Designing a minibinder against a rhodanese domain-containing protein

The target is a rhodanese domain-containing protein from a Hyphomicrobiaceae bacterium.

Target sequence: MSTTAQIPDRVHPQEAHKLMQDAGLVLIDIRTEGEWMRSGIAEGAITLTAAGPEFVEHVLELLGNDKTKPFALICASGNRSAHVQRFMQAHGFTQAVNVVEGMTGGFGAGPGWILRGLPTVPYHHRRTG

Starting binder sequence: QPYRSLNEKELREFLREVKGLEDKFGLSPKERELVMADVKFFLVSISGGDDDFNSNAKRAEEYLTQ

A model of the two together, with the target as the first chain:
């Protein structure tokens, strides 16, 4: 595991958690509502499903309209969020970061946020608007 | 609600649109990379989890490479 030039693109869950605590890193959980309900969410994370034409604008608003502000994306295993990361980077969000392992990990993905014992909170059904 | 999975008809319409752009413009490698990033985001947006995503990604790849 290297922490050099490519690592700003990827962080492990513990690193994401530390950056949230120490530097106010915005963490976005891009999973579906059903997934949030089943597992809970990372404490301090913002829930925003990666869907629909409004996703990019919502992320931009969370960043104070600054596409260069760092933010992290998390999903279940890191796979979907890696693709959303590349999508955001292709559309000008140069500091999009992927949280590897995700919330729940997997056989090839690693333990994830939850099995690493990082803080989670329950998700309550959210209304839009 | 803005956050929903799209059905298979919507996926096919999106992929047909992508294929039409590729056929019409003969995309450069960079342009193809951008289009594929959009395709992958769309696939994430219609998938209920990793298994759905992997299945949809395989079907999309097969359609686009005919």
């Amino acid at each position: 595991m290297s922490t050099t030039a490519q690592i700003p693109d990827r962080v492990h869950p513990q690193e994401a958690h530390k950056l949230m605590q120490d530097a106010g890193l915005v963490l976005i959980d891009i999973r579906t509502e059903g997934e949030w309900m089943r597992s809970g969410i990372a404490e301090g994370a913002i829930t925003l499903t990666a869907a629909g034409p409004e996703f990019v604008e919502h992320v931009l608003e969370l960043l104070g309209n600054d596409k260069t502000k760092p933010f992290a994306l998390i999903c279940a295993s890191g796979n979907r969020s890696a693709h959303v990361q590349r999508f955001m980077q292709a559309h000008g969000f140069t500091q999009a970061v992927n949280v590897v392992e995700g919330m729940t990990g997997g056989f090839g993905a690693g333990p994830g946020w939850i099995l690493r014992g990082l803080p989670t909170v329950p998700y309550h059904h959210r209304r839009t608007g | 609600q803005p956050y929903r999975s799209l059905n298979e008809k919507e996926l096919r319409e999106f992929l047909r649109e992508v294929k039409g752009l590729e056929d019409k413009f003969g995309l450069s490698p960079k342009e193809r990379e951008l289009v594929m990033a959009d395709v992958k985001f769309f696939l994430v947006s219609i998938s209920g989890g990793d298994d759905d995503f992997n299945s949809n990604a395989k079907r999309a790849e097969e359609y686009l490479t005919q």

All structures and binding effects described here are computed, not measured.

1. The binder's F41, in helix 2, rests against the target's A50, F55, V84 and F87. Would the replacement F41I be expected to raise or lower binding? Result: Lower it, most likely. The variant has no reliable placement on the target, and the starting design remains the incumbent, the best so far. Isoleucine is hydrophobic too, but probably cannot cover this nonpolar patch as an aromatic ring does.

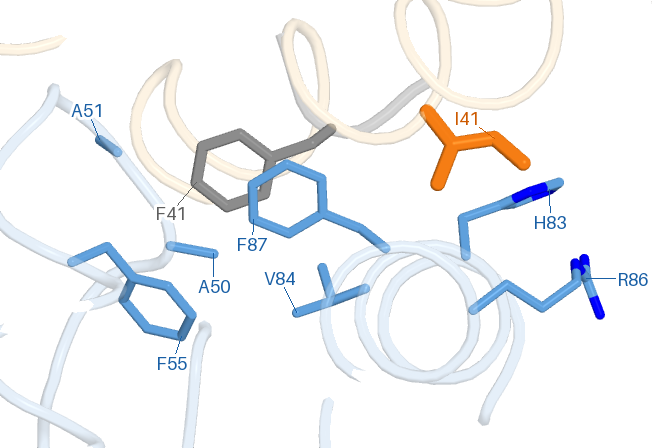
F41I overlaid on the earlier pose, with the old side chain gray, the new one orange and target residues, including F55, V84 and F87, blue. Dashes in these pictures mark polar contacts in a single prediction; the description keeps to bonds found in a majority of the models.

2. Q1, at the binder's N-terminus, makes no lasting contact with the target. What is the predicted effect of Q1S on binding? Result: Positive. Serine makes no lasting contact either, so the contacts do not explain the gain. This variant becomes the incumbent.

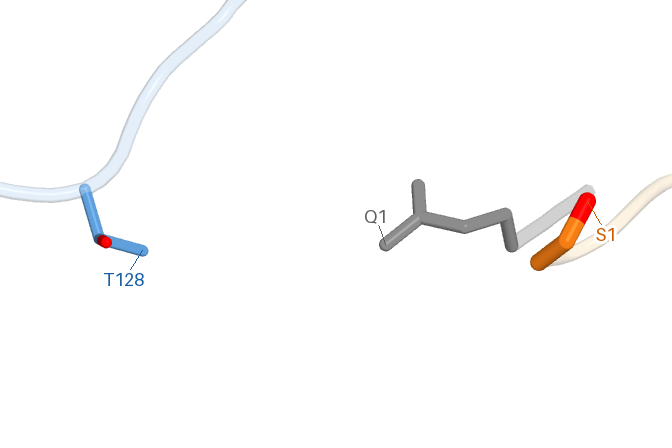
Q1S, shown with the target's T128.

3. The binder's loop residue Y3 and helix 2 residue S45 both touch target A51, while its A37, also in helix 2, grazes target R86, F87 and A90. Is predicted binding lost with Y3F, A37L and S45R together? Result: Yes, it declines sharply. No dependable complex emerges, and the incumbent stays. A long arginine may crowd target A51, but no single replacement can be blamed.

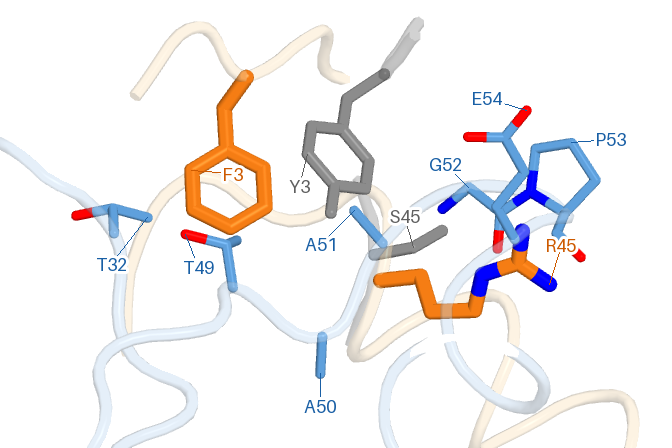
Y3F and S45R overlaid on the earlier pose, near target T32, A51 and G52.

4. In helix 2, the binder's K40 lies against target H83, and its F41 against target A50, A51, F55 and F87. Its loop residue G49 brushes target E35 and R80. Would K40R, F41L and G49N be expected to raise or lower binding? Result: Lower it, by a wide margin. The variant's position on the target is uncertain, and it is dropped. Losing the ring at 41 is a plausible cause, as with F41I, though the other replacements may contribute.

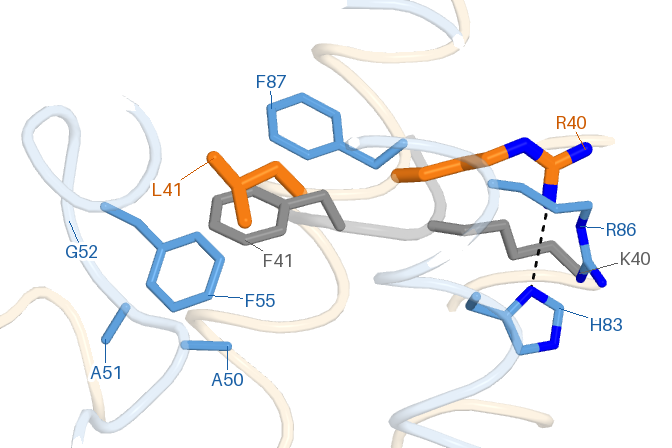
F41L and K40R, with target F55, H83 and F87.

5. The binder's K40 leans on target H83. What is the predicted effect of K40M on binding? Result: Positive. Methionine keeps that contact, while the binder's F41 loses touch with target A51. An uncharged, flexible chain may sit better against the histidine ring, in a region where the target's R80 and R86 already supply positive charge. K40M is carried forward.

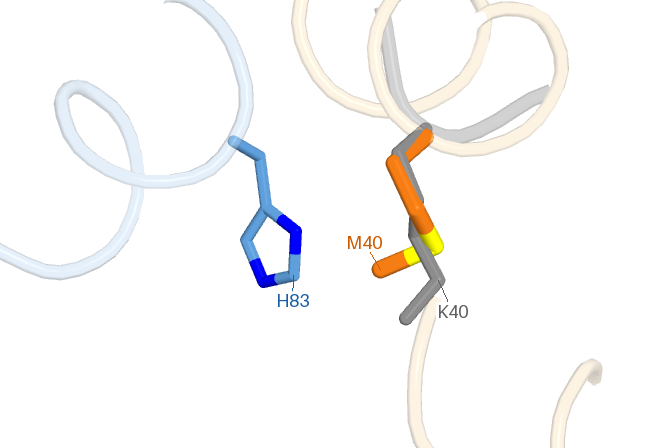
K40M beside target H83.

6. The binder's loop residue S5 has no regular target partner, its A37 skims target R86, F87 and A90, and its M40 touches target H83. Is predicted binding lost with S5K, A37P and M40L? Result: Yes, it falls steeply. The variant cannot be placed with any certainty and is set aside. Proline lacks the backbone NH needed for helical hydrogen bonding and may distort helix 2, although its effect is not isolated here.

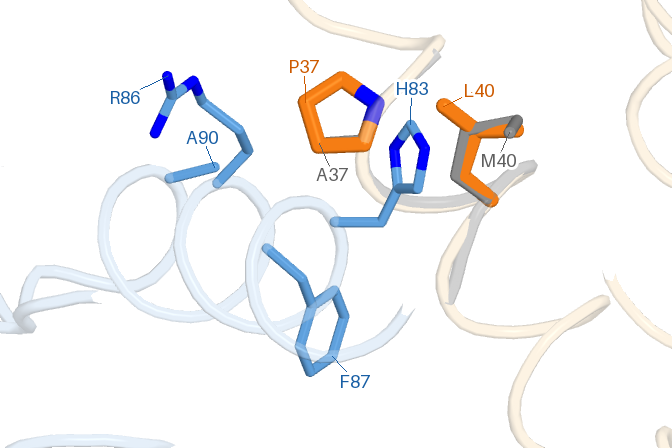
A37P and M40L, with target H83, R86, F87 and A90.

7. The binder's S45 sits against target A51. Relative to the incumbent, would S45N be expected to raise or lower binding? Result: Lower it greatly. No clear binding arrangement is found, and serine stays. The space beside target A51 may suit only a small side chain.

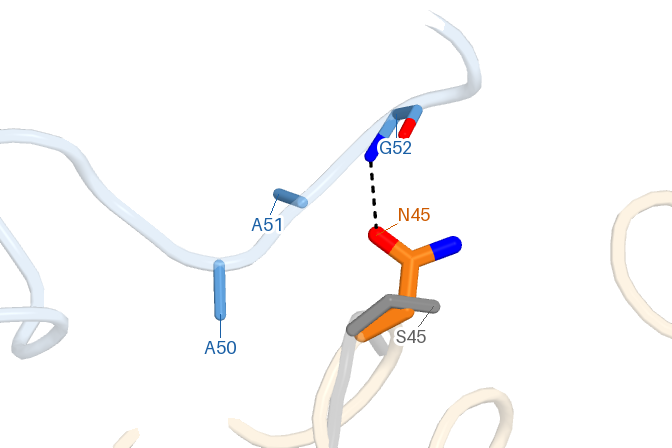
S45N, with target A50, A51 and G52.

8. The binder's E22 in helix 1 and R59 in helix 3 have no persistent target contacts, and its A37 only just reaches target R86, F87 and A90. What is the predicted effect of E22M, A37I and R59I on binding? Result: Strongly positive. I37 settles against target R86 and F87, while M22 and I59 still lack target partners. Elsewhere, the binder's P2 gains target A51 and G52, its Y3 trades target T32 for G52, and its L34 leaves target A90. Isoleucine plausibly fills a gap left by alanine, but this variant alone cannot assign the credit. All three replacements enter the incumbent.

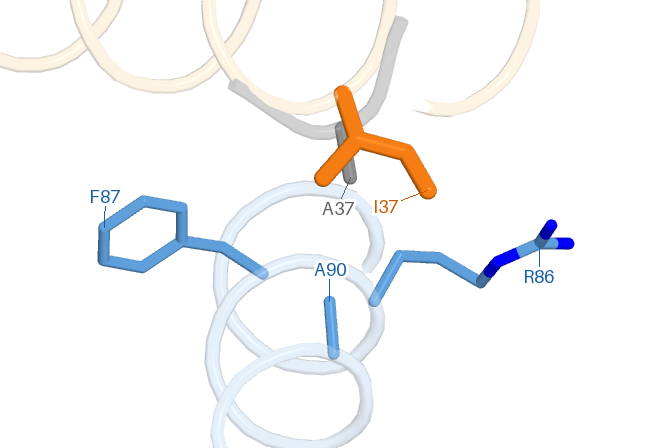
A37I, with target R86, F87 and A90.

9. The binder's S45 now touches target A51 and also hydrogen-bonds to the backbone of target G52. Is predicted binding lost with S45K? Result: Yes, it declines severely. Lysine keeps the A51 contact but not the hydrogen bond. The binder's P2 and Y3 lose target G52 and its F41 loses target A50, although Y3 gains target A51 and the binder's D50 gains target A76. The long side chain probably disturbs the close fit along this target loop. The incumbent holds.

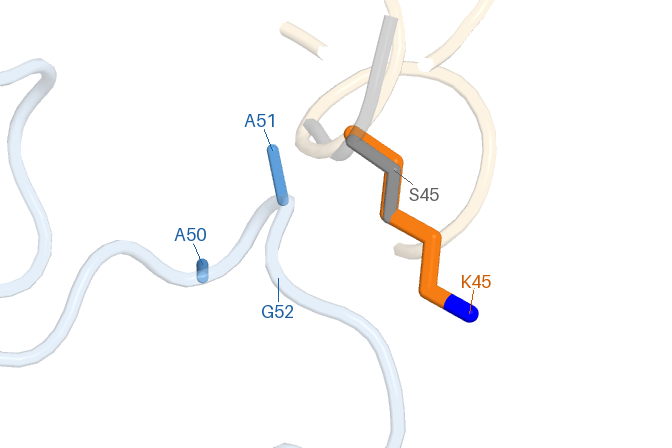
S45K, with target A50, A51 and G52.

10. In the present incumbent, where S45 engages target A51 and G52, would S45N be expected to raise or lower binding? Result: Lower it, most likely. Asparagine preserves both the contact and the backbone hydrogen bond, and the binder's D50 gains target A76, but its F41 loses target A50 and A51. Keeping the hydrogen bond thus seems insufficient: a larger residue at 45 may hold the neighboring ring away from the loop. Serine is retained.

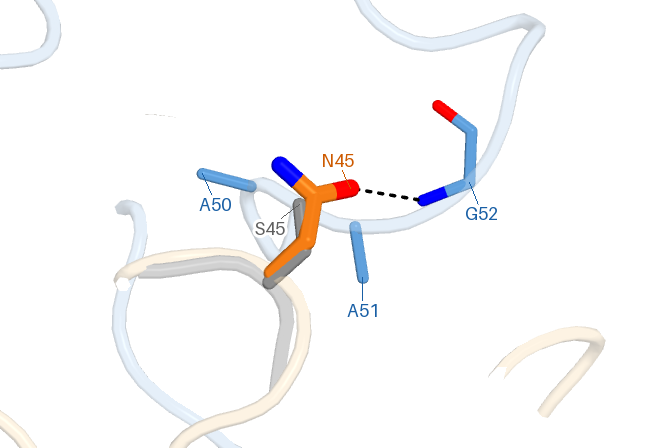
S45N beside the target's A50, A51 and G52.

11. The binder's F41 spans target A50, A51, F55, V84 and F87. What is the predicted effect of F41A on binding? Result: Strongly negative. Alanine reaches only target F87, presumably leaving most of the hydrophobic patch unfilled. The incumbent keeps phenylalanine.

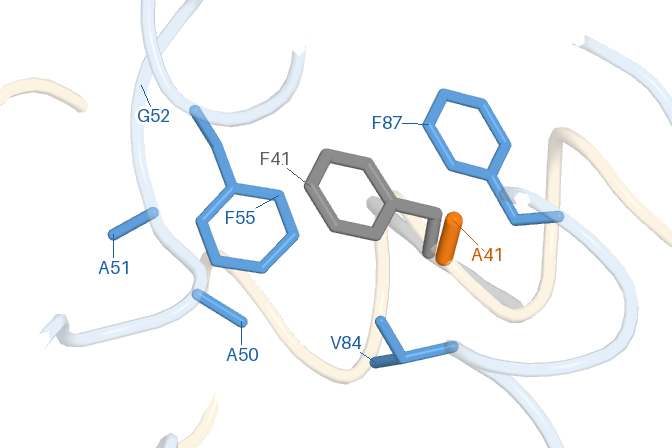
F41A, with target A50, A51, F55, V84 and F87.

12. The binder's I37 nestles against target R86 and F87. Is predicted binding lost with I37W? Result: Yes, it declines. Tryptophan keeps both partners and adds target H83, but the binder's F41 loses target V84. The bulky indole may make its extra contact at the expense of the fit one helical turn away. The variant is not kept.

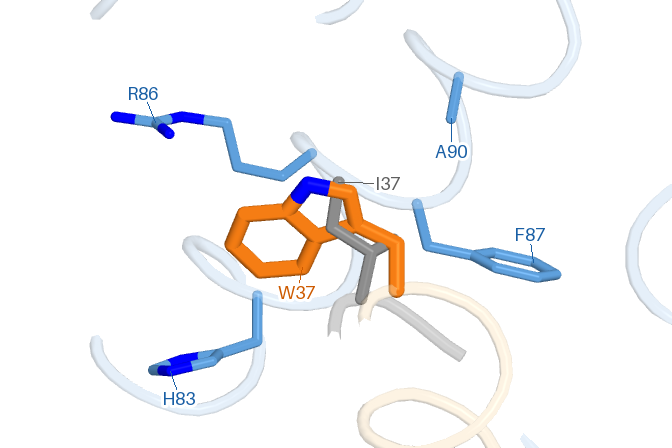
I37W, with target H83, R86, F87 and A90.

13. Starting again from I37 against target R86 and F87, would I37Q be expected to raise or lower binding? Result: Lower it, most likely. Glutamine touches target R86 but not F87, and the binder's F41 again loses target V84. A polar amide is probably a poorer neighbor for the target's phenyl ring than a branched hydrocarbon. Isoleucine stays.

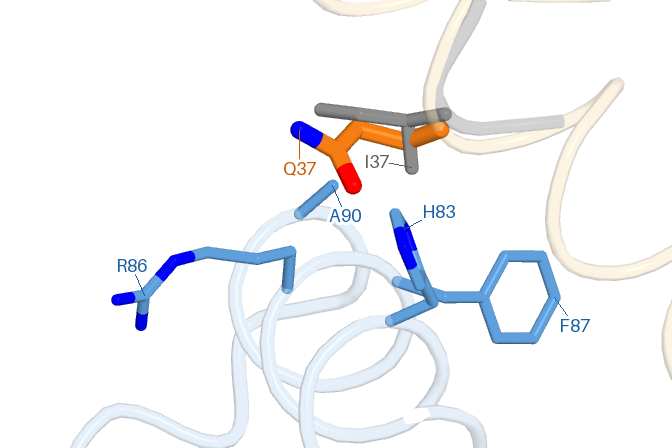
I37Q, with target H83, R86, F87 and A90.

14. Along binder helix 2, I37 meets target R86 and F87, F41 covers the patch around target F55, and V44 touches target R80 and V84. What is the predicted effect of I37L, F41Y and V44S on binding? Result: Negative. Y41 hydrogen-bonds to the target backbone at A51 and G52, and S44 does so at A50. The binder's D50 adds a backbone hydrogen bond with target E35 and a contact with target A76. However, position 37 loses target F87, position 41 loses target V84, position 44 loses both former partners, and the binder's P2 leaves target A51 and G52. The added hydrogen bonds apparently do not repay the lost nonpolar contact, and the incumbent stands.

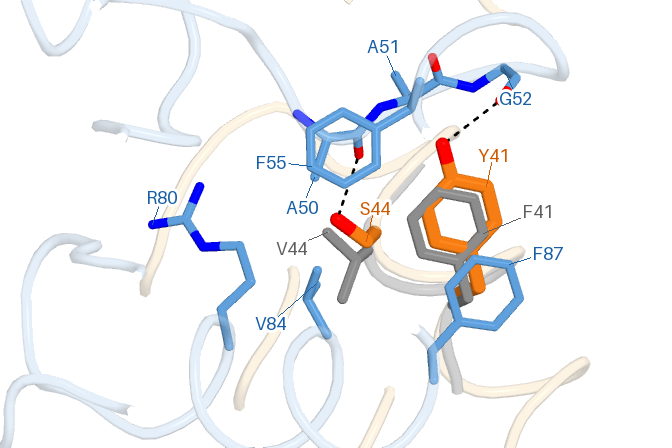
F41Y and V44S, with target A50, A51, G52, R80 and V84.

15. I37A would return the binder residue lying against target R86 and F87 to its starting identity. Is predicted binding lost? Result: Yes, it declines. Alanine makes only glancing contact with target R86, F87 and A90, and the binder's F41 loses target V84. Because the binder's M22 and I59 remain, this variant isolates position 37 and suggests that isoleucine supplies at least part of the gain in variant 8. I37 is kept.

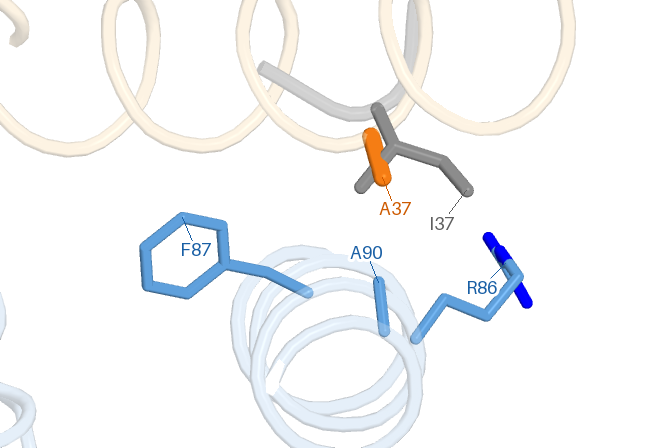
I37A, with target R86, F87 and A90.

16. The binder's F41 contacts target A50, A51, F55, V84 and F87. Would F41Y alone be expected to raise or lower binding? Result: Neither; it would likely leave binding about the same. Tyrosine keeps all those partners, reaches target G52, and hydrogen-bonds to the target backbone at A51 and G52. Those bonds may only offset the cost of taking the hydroxyl out of water. The incumbent is unchanged, and the decline in variant 14 now seems more likely to involve I37L, V44S or both.

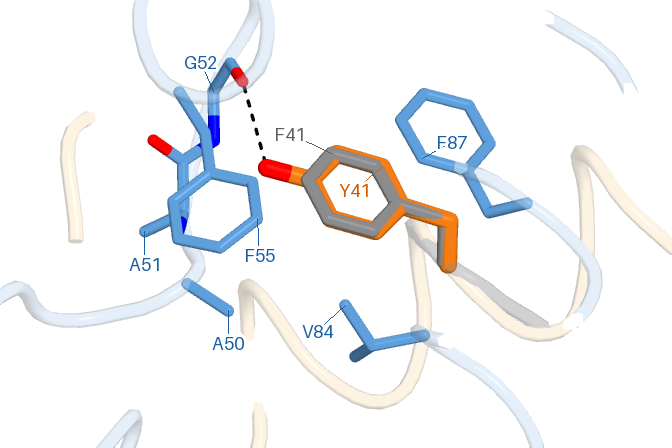
F41Y, with target A51, G52, F55, V84 and F87.

17. The binder's D50, in helix 3, forms a hydrogen bond with target S77 and a salt bridge with target R80. Its G49 lightly touches target E35 and R80, and its F41 occupies the hydrophobic patch. What is the predicted effect of F41D, G49E and D50P on binding? Result: Strongly negative. The binder adopts a different pose, with D41 hydrogen-bonded to target S77, touching target N79 and salt-bridged to target R80. P50 meets target F87, and E49 has no stable partner. A carboxylate again occupies the polar site, but the loss of the ring probably leaves the nonpolar patch poorly covered. The individual effects cannot be separated, and the variant is dropped.

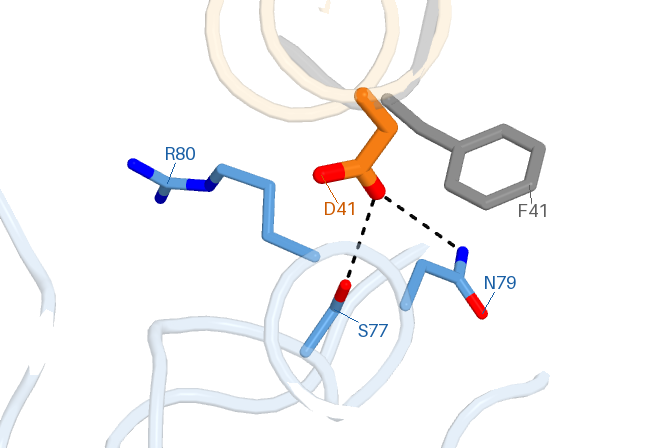
F41D with the old binder overlaid on the new pose, near target S77, N79 and R80.

18. The binder's E33, in helix 2, has no consistent target contact, its G49 grazes target E35 and R80, and its D50 pairs with target S77 and R80. Is predicted binding lost with E33I, G49P and D50S? Result: Yes, it drops sharply. No trustworthy placement emerges, and the incumbent stays. Serine cannot form the salt bridge, and proline may strain the loop leading into helix 3, but neither explanation is tested alone.

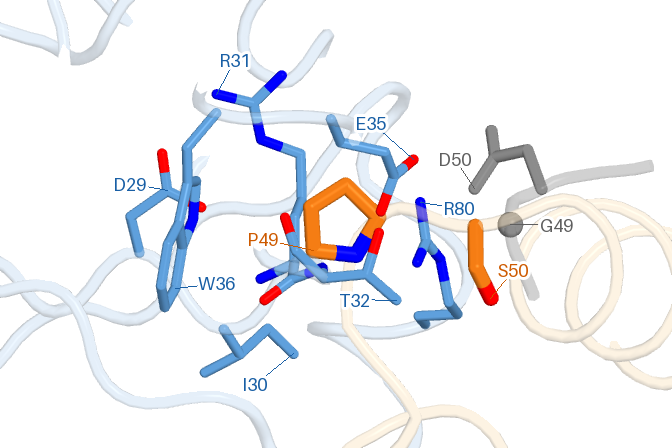
D50S and G49P overlaid on the earlier pose, near target E35, W36 and R80.

The best design overall is variant 8, which carries Q1S, E22M, A37I, K40M and R59I. It is predicted to bind far better than the starting design, and its interface is modelled with confidence.

Final binder sequence: SPYRSLNEKELREFLREVKGLMDKFGLSPKERELVMIDVMFFLVSISGGDDDFNSNAKIAEEYLTQ

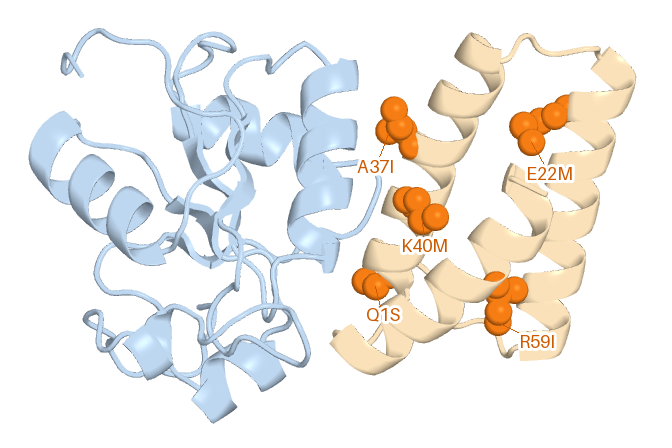
The final complex, with the target pale blue, the binder pale orange and side chains that differ from the start as orange spheres.

The predictions favor a binder whose helix 2 presents a closely fitted, mostly nonpolar face. Position 41 calls for an aromatic ring against target A50, A51, F55, V84 and F87, with phenylalanine and tyrosine about equal. At 37, isoleucine suits target R86 and F87 better than small alanine, polar glutamine or bulky tryptophan. At 40, methionine is preferred to lysine beside target H83. At 45, the choice is a small serine that touches target A51 and hydrogen-bonds to the backbone of target G52.

The favored design also keeps V44 against target R80 and V84, and the acidic D50 paired with target S77 and R80, although these positions are changed only alongside others. Further contacts come from the binder's P2 and Y3 around target G52, its F53 against target N79, R80 and H83, and its N54 hydrogen-bonded to target N79.

The predictions argue against removing the ring at 41 or enlarging the residue at 45. On the weaker evidence of combined replacements, they also discourage proline at 37, 49 or 50, giving up the salt bridge to target R80, and trading nonpolar contact for extra hydrogen bonds.